User: The target is the glycosyl transferase family 51 domain-containing protein from Pseudomonas, and the sequence may be one domain of it.
Target: MKSKVVAFFSSVRLRFEKVVSLYYDLLGRVEMVVIKIREVDSEIGCSRVLPSLIVQKMLVVAEDKRFWSHPGFDILAILRSIAFTAAGRSQGGSTVIQQLVRIITGRYERTIRRKVEEIFVAYHVSKALDRSIFLRVYLSMAYYGTGMEGFDKFIDKKMLFHIGDLDLATMAVARLKYPEPSRVSERRFDQIRRREAYLVLRFNAFKNKEV
Starting binder: RRRSDDEDEMRRFFGYDDDDSRRNRRVYKLFLAILFGLLASPDGDPLDFLIYVAFFYFLFRRR

Backbone model:
């Protein structure tokens, strides 16, 4: 009897110690992510092209419509993603800040634990930095397709030096969802073109509600 | 400097209200605490779960 009681309390203590250790490990990860974001941001406008406000607006419209109201993760987006998965459809529930955390940490495990850790890190990172920093840094680090890791390489490879800002934003943000491979299949080309058309309509819907 | 002005433009474009953001923070902290409680108590013991949720909720209030 006494050995079972001692084993029980030892088990509870060990679980608590593991959870506290995880918490401090995640705080260290938050600090590393914040430092990396500031480093990349200091390069924007120097060695990295500054994405225009139209590109940043399009990003929010397309990927994270509640970006300005959530604290790094979006409960409604998560719940919608769960509901779609239960209905057999795939829909992403991650915010721009969560995606940026994933890019910086390089953690892409398909486990619930990894997703919870990412949400924790995104929450605390969102409190540590100005909101607009996340948009320009995300665009600067995101993957647009083969040989297009970052907005400046996207511009260079697509030769987009004299295109209008809205067209540039549409092309860039569409490729965030459907990255352009070296050899673009008819299916991938249609995906990108449909996404571009959708983004124009969606952006104009936001513009028409502007006061 | 200019980046601050850009944030104000973005907030106006999307119609963001700072007061709505503050009202939602308690819900978000609770949601995050619940997620951590589930990680800490995978065996589903209701008492352990409630203890961890309470612990993380108060821990998150400090930050």
């Amino acid at each position: 009897m006494k050995s079972k009681v001692v084993a029980f309390f030892s088990s509870v203590r060990l679980r608590f110690e593991k959870v506290v250790s995880l918490y401090y490990d995640l705080l260290g990860r938050v600090e590393m992510v914040v430092i990396k974001i500031r480093e990349v941001d200091s390069e924007i406008g120097c060695s990295r092209v500054l994405p225009s406000l139209i590109v940043q607006k399009m990003l929010v419209v397309a990927e994270d419509k509640r970006f300005w109201s959530h604290p790094g993760f979006d409960i409604l987006a998560i719940l919608r993603s769960i509901a779609f998965t239960a209905a057999g459809r795939s829909q992403g529930g991650s915010t721009v800040i969560q995606q940026l955390v994933r890019i910086i940490t390089g953690r892409y495990e398909r486990t619930i634990r990894r997703k919870v850790e990412e949400i924790f890190v995104a929450y605390h990172v969102s409190k540590a930095l100005d909101r607009s920093i996340f948009l320009r840094v995300y665009l600067s680090m995101a993957y647009y397709g083969t040989g297009m890791e970052g907005f400046d390489k996207f511009i260079d490879k697509k030769m987009l030096f004299h295109i209008g800002d809205l067209d540039l934003a549409t092309m860039a943000v569409a490729r965030l969802k459907y990255p352009e491979p070296s050899r673009v299949s008819e299916r991938r080309f249609d995906q990108i073109r449909r996404r571009e058309a959708y983004l124009v309509l969606r952006f104009n819907a936001f513009k028409n509600k502007e006061v | 400097r200019r980046r601050s002005d850009d944030e104000d433009e973005m907030r106006r474009f999307f119609g963001y209200d700072d007061d709505d953001s503050r009202r939602n923070r308690r819900v978000y902290k609770l949601f995050l605490a619940i997620l951590f409680g589930l990680l800490a108590s995978p065996d589903g013991d209701p008492l352990d779960f409630l203890i961890y949720v309470a612990f993380f909720y108060f821990l998150f209030r400090r930050r």
The structures here are computed, and every shift in binding is a prediction, not a measurement. The first mutant carries Met10 to Tyr and Tyr28 to Ile. Is the interaction with the target likely to be reinforced by this pair?

Expert: No, likely undermined, and badly. In the starting binder, Met10 on the first helix touches the target's Leu53, Gln56, Lys57 and Trp68. Tyr28 on the middle helix lies against the target's His70, Pro71, Phe73, Asp74 and Ile75, and its side chain hydrogen-bonds to the backbone of Ile75. The model finds no dependable placement for the mutant, so there are no new contacts to read. Ile cannot make a side-chain hydrogen bond, which may be part of the loss, but the two mutations are not separated. The starting binder remains the running best.

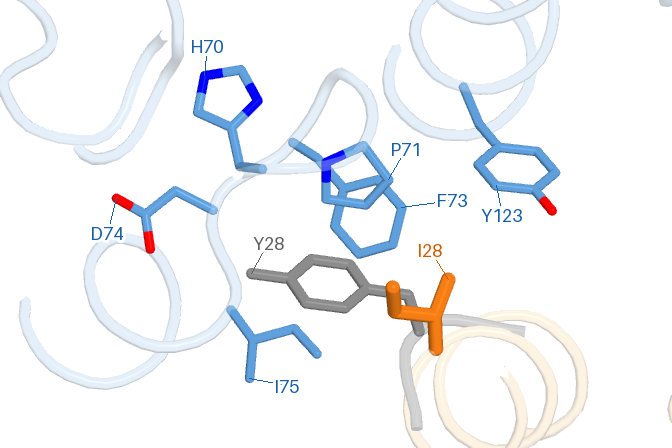
Tyr28 to Ile on the binder, with the old side chain in gray, the new one in orange, and the target's His70, Pro71, Phe73, Asp74, Ile75 and Tyr123 in blue. The close-ups each come from a single predicted structure, whose polar contacts are dashed; a bond that most other predictions lack is treated as absent in the text.

User: The next mutant has Phe31 to His, Phe36 to Leu and Tyr52 to Glu. Relative to the running best, is it a tighter or a looser binder of the target?

Expert: Looser, by a wide margin in the predictions. Phe31 and Phe36 sit on the middle helix: the first touches the target's Phe73, Ile75 and Ile78, the second its Leu26, Val116 and Phe120. Tyr52, on the third helix, rests on the target's Phe16 and hydrogen-bonds to that residue's backbone. Again no reliable pose emerges. A plausible reason is that three aromatic side chains leave greasy surroundings at once, one of them for a negative charge. Which mutation matters most cannot be told, and the starting binder stays in place.

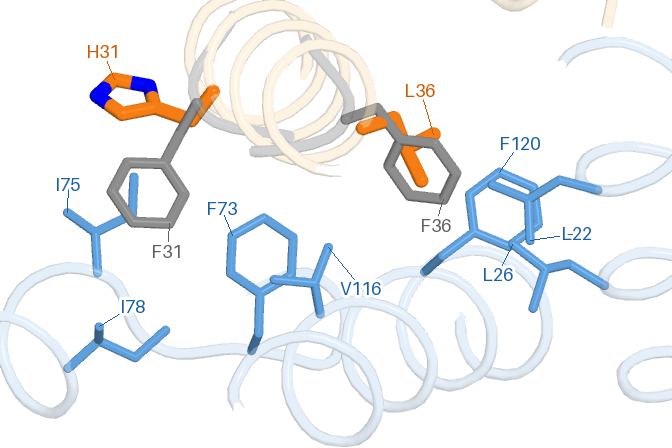
Phe36 to Leu and Phe31 to His on the binder, with the target's Leu22, Leu26, Phe73, Ile75, Ile78, Val116 and Phe120.

User: Now Ser21 to Ile together with Asp48 to Glu. Would these mutations leave the binder binding the target any differently from the running best?

Expert: Yes, more strongly, according to the model. Ser21, at the start of the middle helix, has no steady contact with the target, whereas Ile21 rests against the target's Ser69. On the third helix, Asp48 forms a salt bridge with the target's Arg15, and Glu48 keeps it, since the negative charge is unchanged. The added contact from the larger Ile21 may account for the gain, though the pair was not split. Both mutations are carried forward, and this mutant becomes the running best.

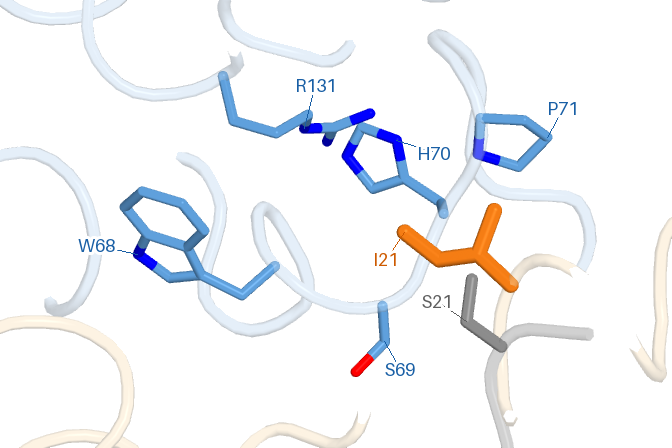
Ser21 to Ile on the binder, with the target's Trp68, Ser69, His70, Pro71 and Arg131.

User: On that background, take Ala40 to Tyr and Glu48 to Leu. Does this pair make the binder a weaker binder of the target?

Expert: No, predicted binding is about unchanged. Ala40, on the middle helix, touches the target's Val19. Tyr40 reaches the target's Leu22 and Arg113 instead, and hydrogen-bonds to Arg113 and Glu117. Meanwhile Leu48 has no charge with which to hold the target's Arg15, so that salt bridge disappears. The new polar contacts and the lost salt bridge may offset each other. Neither mutation is kept.

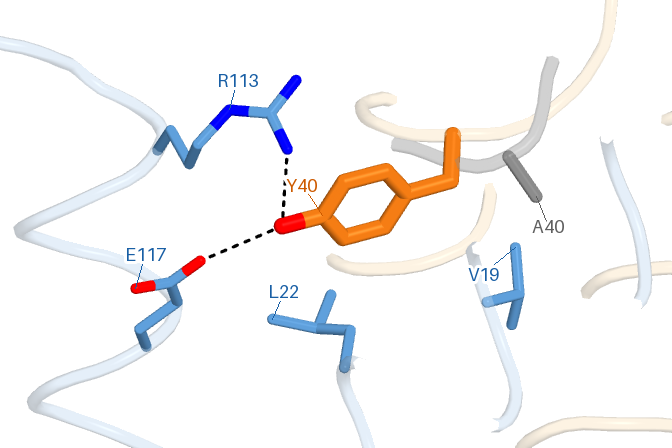
Ala40 to Tyr on the binder, with the target's Val19, Leu22, Arg113 and Glu117.

User: Next come Arg1 to Asp and Glu9 to Phe. Is the interaction with the target likely to be reinforced by them?

Expert: No, likely undermined. Residue 1, in the loop at the binder's start, has no steady contact with the target before or after. Glu9, on the first helix, touches the target's Leu53 and Lys57 and forms a salt bridge with Lys57. Phe9 still lies against Lys57, but the salt bridge and the Leu53 contact are gone. Trading a negative charge for a neutral ring beside a lysine is the likelier cause, although the Arg1 mutation was not tested apart. The running best keeps Arg1 and Glu9.

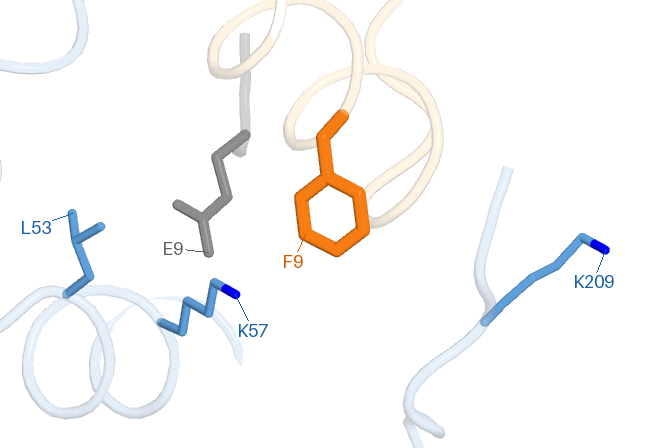
Glu9 to Phe on the binder, with the target's Leu53, Lys57 and Lys209.

User: Consider Met10 to Leu, Leu32 to Val and Tyr52 to Met. Relative to the running best, is this mutant a tighter or a looser binder of the target?

Expert: Looser, the predictions say. Leu10 holds the target's Gln56, Lys57 and Trp68 and adds Leu53, so its contacts do not reveal a problem. On the middle helix, Leu32 touches the target's Phe73, Ile119, Phe120 and Tyr123, while the smaller Val32 reaches only Phe73 and Tyr123. On the third helix, Met52 still rests on the target's Phe16 but loses the side-chain hydrogen bonds that Tyr52 makes to the backbone of Val12 and Phe16. The losses at 32 and 52 may together outweigh the gain at 10. None of the three is adopted.

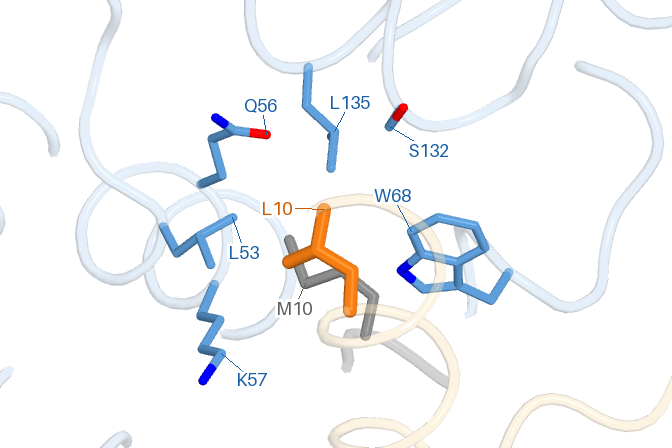
Met10 to Leu on the binder, with the target's Leu53, Gln56, Lys57, Trp68, Ser132 and Leu135.

User: Then Tyr28 to Thr and Leu59 to Trp. Would they leave the binder binding the target any differently from the running best?

Expert: Yes, more weakly, by prediction. In the running best, Tyr28 touches the target's Pro71, Phe73 and Ile75. Thr28 keeps the first two, loses Ile75 and meets Tyr123. On the third helix, Trp59 touches the target's Tyr23 just as Leu59 does, so its extra bulk wins no new partner. The smaller side chain at 28 may cover this patch less well, but the mutant does not isolate it. Tyr28 and Leu59 stay.

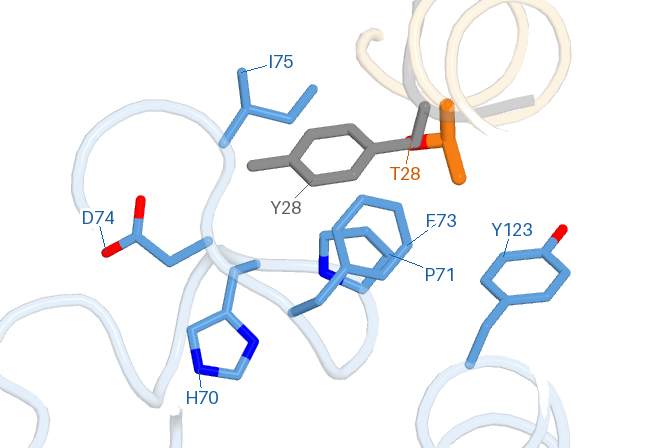
Tyr28 to Thr on the binder, with the target's His70, Pro71, Phe73, Asp74, Ile75 and Tyr123.

User: Position 28 again, now Tyr28 to Lys, with Phe36 to Leu. Does this make the binder a weaker binder of the target?

Expert: Yes, far weaker in the model. Tyr28 faces the target's Pro71, Phe73 and Ile75, and Phe36 touches its Tyr23, Leu26, Val116 and Phe120. No trustworthy pose comes back for the mutant, so its contacts cannot be compared. A positive charge placed against a largely greasy patch is a reasonable suspect, but Phe36 to Leu came along with it. The running best is unchanged.

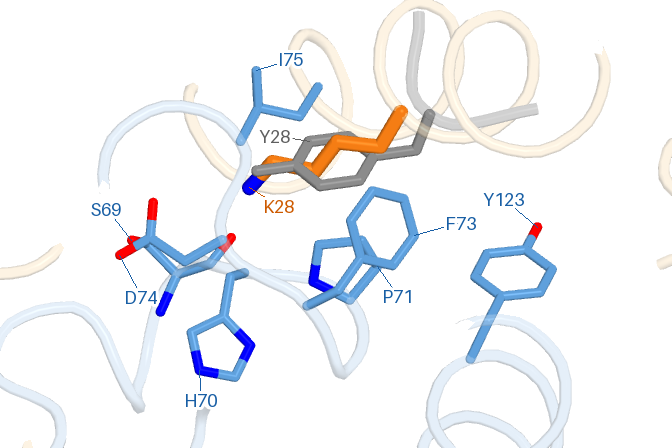
Tyr28 to Lys on the binder, with the target's Ser69, His70, Pro71, Phe73, Asp74, Ile75 and Tyr123.

User: What if Phe36 to Leu is paired with Leu59 to Val instead? Is the interaction with the target likely to be reinforced?

Expert: No, likely left as is. Leu36 keeps the target's Val116 and Phe120 but gives up Tyr23 and Leu26, and Val59 still touches Tyr23. Elsewhere, the binder's Tyr52 and Phe55 gain contact with the target's Val19, which may make up for the loss. Because Leu36 is tolerated here, Lys28 looks the more likely culprit in the previous mutant, though that remains an inference. Neither mutation is carried forward.

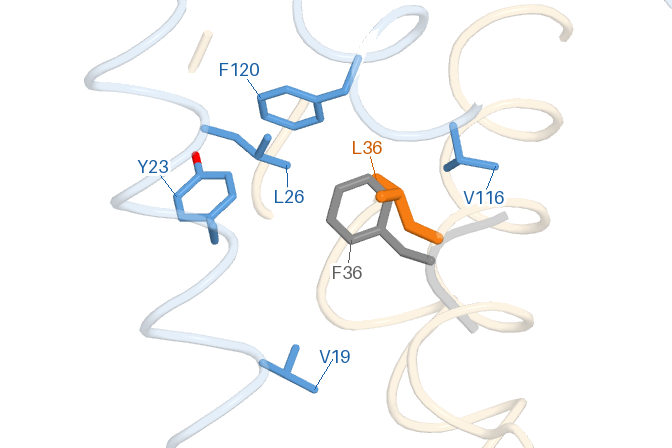
Phe36 to Leu on the binder, with the target's Val19, Tyr23, Leu26, Val116 and Phe120.

User: Now three Phe to Tyr mutations, at 13, 36 and 56. Relative to the running best, is this mutant a tighter or a looser binder of the target?

Expert: Looser, as modelled. On the first helix, Tyr13 keeps the target's Lys57, Phe206, Lys207 and Glu210 but loses Phe203. Tyr36 keeps Phe120, trading Tyr23, Leu26 and Val116 for Val19 and Leu22. On the third helix, Phe56 touches the target's Val19, while Tyr56 moves to Phe120 and hydrogen-bonds to His124. One new hydrogen bond evidently does not pay for the set, perhaps because polar hydroxyls are being added in greasy surroundings. All three Phe residues remain.

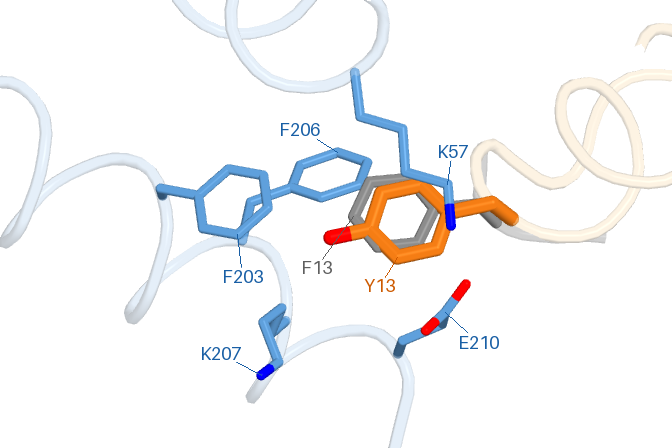
Phe13 to Tyr on the binder, with the target's Lys57, Phe203, Phe206, Lys207 and Glu210.

User: Next, Arg3 to Pro, Met10 to Lys and Ile21 to Val. Would these leave the binder binding the target any differently from the running best?

Expert: Yes, more weakly, the model suggests. Arg3, in the opening loop, sits near the target's Arg136, a like charge, and Pro3 removes that clash without gaining a contact. Met10 touches the target's Gln56, Lys57 and Trp68; Lys10 has no steady contact at all. Val21 still meets Ser69. The binder's Glu9 also loses its salt bridge with the target's Lys57. Putting a positive charge at 10, near that lysine, is a likely source of trouble, but the three mutations arrive together. None is kept.

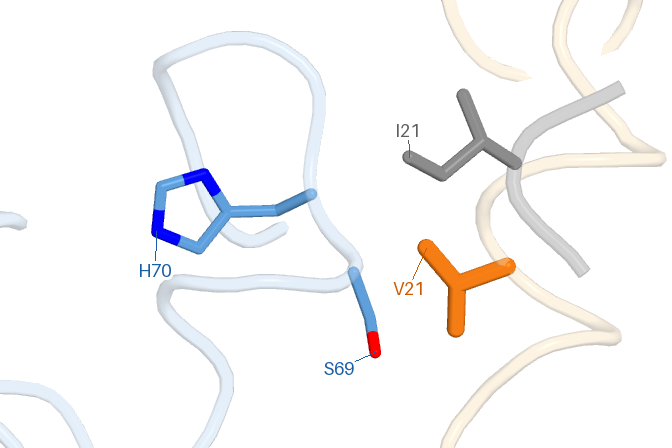
Ile21 to Val, with the old binder laid onto the new pose and the target's Ser69 and His70 drawn.

User: Take Tyr28 to His, Phe36 to Met and Phe58 to Glu. Does this trio make the binder a weaker binder of the target?

Expert: No, a much stronger one, by prediction. His28 keeps the target's Pro71, Phe73 and Ile75, and its side chain adds hydrogen bonds to the backbone of Phe73 and Ile75. Met36 touches only Phe120, fewer partners than Phe36 has. Residue 58, on the third helix, has no steady contact with the target either way. Beyond the mutated positions, the binder's Asn24 hydrogen-bonds to the backbone of the target's Ser69, and Asp43 forms a salt bridge with its Arg15. The added polar contacts plausibly drive the gain, but no mutant separates the three. All are carried forward in a new running best.

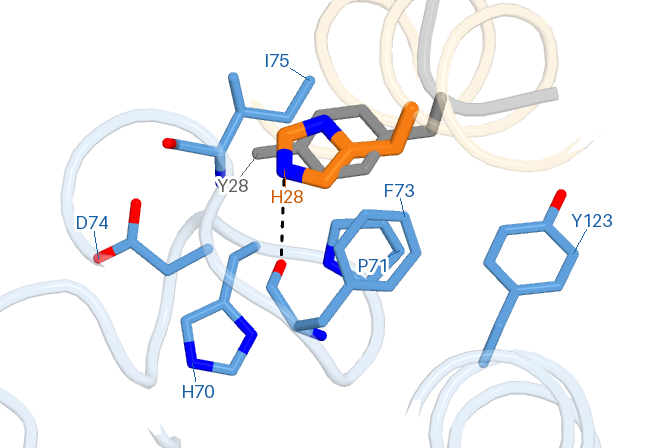
Tyr28 to His on the binder, with the target's His70, Pro71, Phe73, Asp74, Ile75 and Tyr123.

User: On this new background, try Asp6 to Glu, Ile21 to Met and Leu39 to Met. Is the interaction with the target likely to be reinforced?

Expert: No, likely left as is. On the first helix, Glu6 touches the target's Leu53 as Asp6 does. On the middle helix, Met39 keeps Leu39's contacts with the target's Arg113 and Val116. Only residue 21 shifts: Ile21 rests on the target's Trp68 and Ser69, and Met21 just grazes them. These are close swaps in size and charge, which fits the flat result. The running best stands.

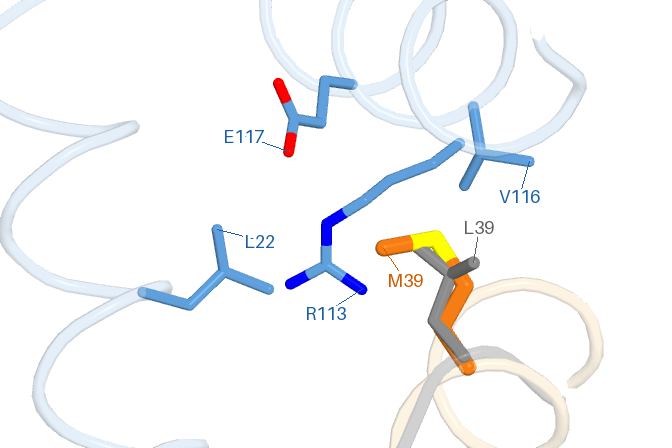
Leu39 to Met on the binder, with the target's Leu22, Arg113, Val116 and Glu117.

User: Then Leu35 to Ile, Phe55 to Arg and Phe56 to Leu. Relative to the running best, is this mutant a tighter or a looser binder of the target?

Expert: Looser, and by a large predicted margin. Ile35, on the middle helix, keeps the target's Val116 and adds Ile119. On the third helix, Arg55 still touches the target's Phe16, while Leu56 keeps Val19 but loses Tyr23. The salt bridge from the binder's Asp43 to the target's Arg15 also vanishes, as does Arg25's contact with Tyr123. Losing that charge pair may contribute, but the contacts do not fully explain so large a drop, nor which mutation causes it. The running best is retained.

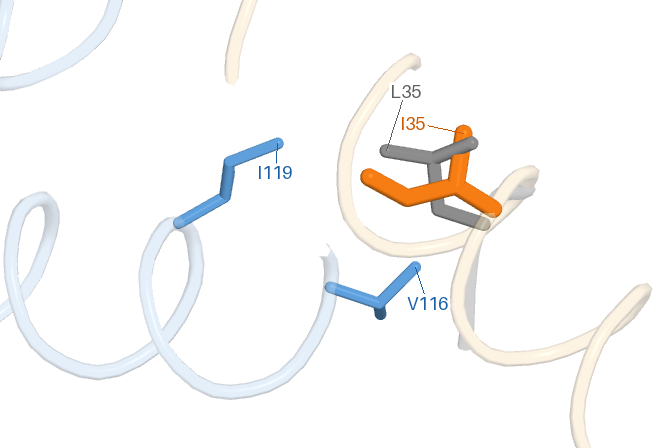
Leu35 to Ile on the binder, with the target's Val116 and Ile119.

User: And Lys29 to Ala with Leu59 to Ala? Would they leave the binder binding the target any differently from the running best?

Expert: No, essentially no differently, in the predictions. Lys29, on the middle helix, only brushes the target's Tyr123, and Ala29 does the same. Ala59 still touches Tyr23 despite its smaller size. The binder's Arg3 gains a salt bridge with the target's Asp41 but also lies near the like-charged Arg136. With so little contact at stake, a flat result is unsurprising. Neither mutation is taken up.

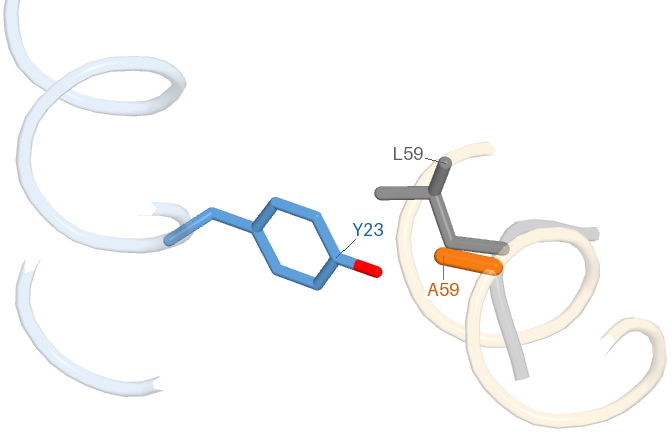
Leu59 to Ala on the binder, with the target's Tyr23.

User: Which design comes out best overall, and what does this target seem to want from a binder?

Expert: The best is the starting binder with Ser21 to Ile, Asp48 to Glu, Tyr28 to His, Phe36 to Met and Phe58 to Glu, predicted to bind far more strongly than the start.
Final binder: RRRSDDEDEMRRFFGYDDDDIRRNRRVHKLFLAILMGLLASPDGDPLEFLIYVAFFYELFRRR

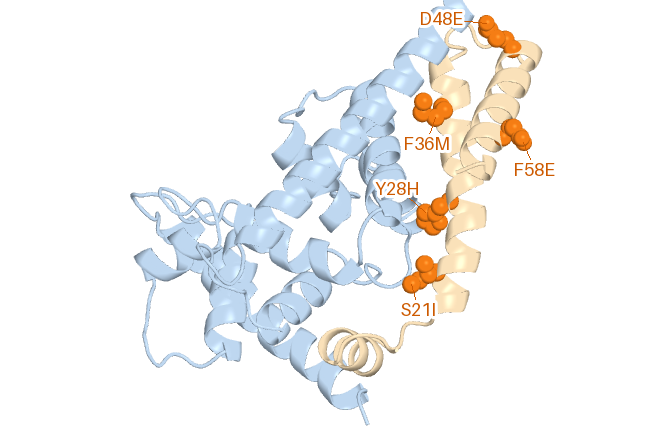
The whole final complex, with the target in pale blue, the binder in pale orange, and the side chains that differ from the start as orange spheres.

The predictions favor a binder that matches greasy patches with greasy side chains and places charge only where the target offers a partner.

On the first helix, Met10, Phe13 and Phe14 cover the target's Lys57, Trp68 and Phe206. Tyr, Leu and Lys at 10, and Tyr at 13, all appear in weaker mutants, though never alone. Glu9 should keep its negative charge for the target's Lys57.

On the middle helix, position 28 wants a side chain that both lies against Pro71, Phe73 and Ile75 and hydrogen-bonds to the backbone there. His is in the best design, while Ile, Thr and Lys all sit in losing combinations. Ile21 suits the area around Ser69. Phe31 and Leu32 serve the greasy surface from Phe73 to Tyr123. Position 36 is more forgiving: Met is in the best design and Leu is tolerated in one pairing, but Tyr appears in a weaker mutant.

On the third helix, aromatic residues at 52, 55 and 56 meet the target's Phe16, Val19 and Tyr23, and every mutant that changes them is predicted to be weaker. Acidic residues at 43 and 48 can pair with Arg15, although losing the one at 48 was tolerated alongside Tyr40. Position 59 can be trimmed to Val or Ala at no clear cost.

What to avoid, then, is a positive charge at 10 or 28, the loss of Glu9's charge, and the replacement of several aromatic residues at once. Because the mutations were nearly always grouped, these are leanings rather than settled rules.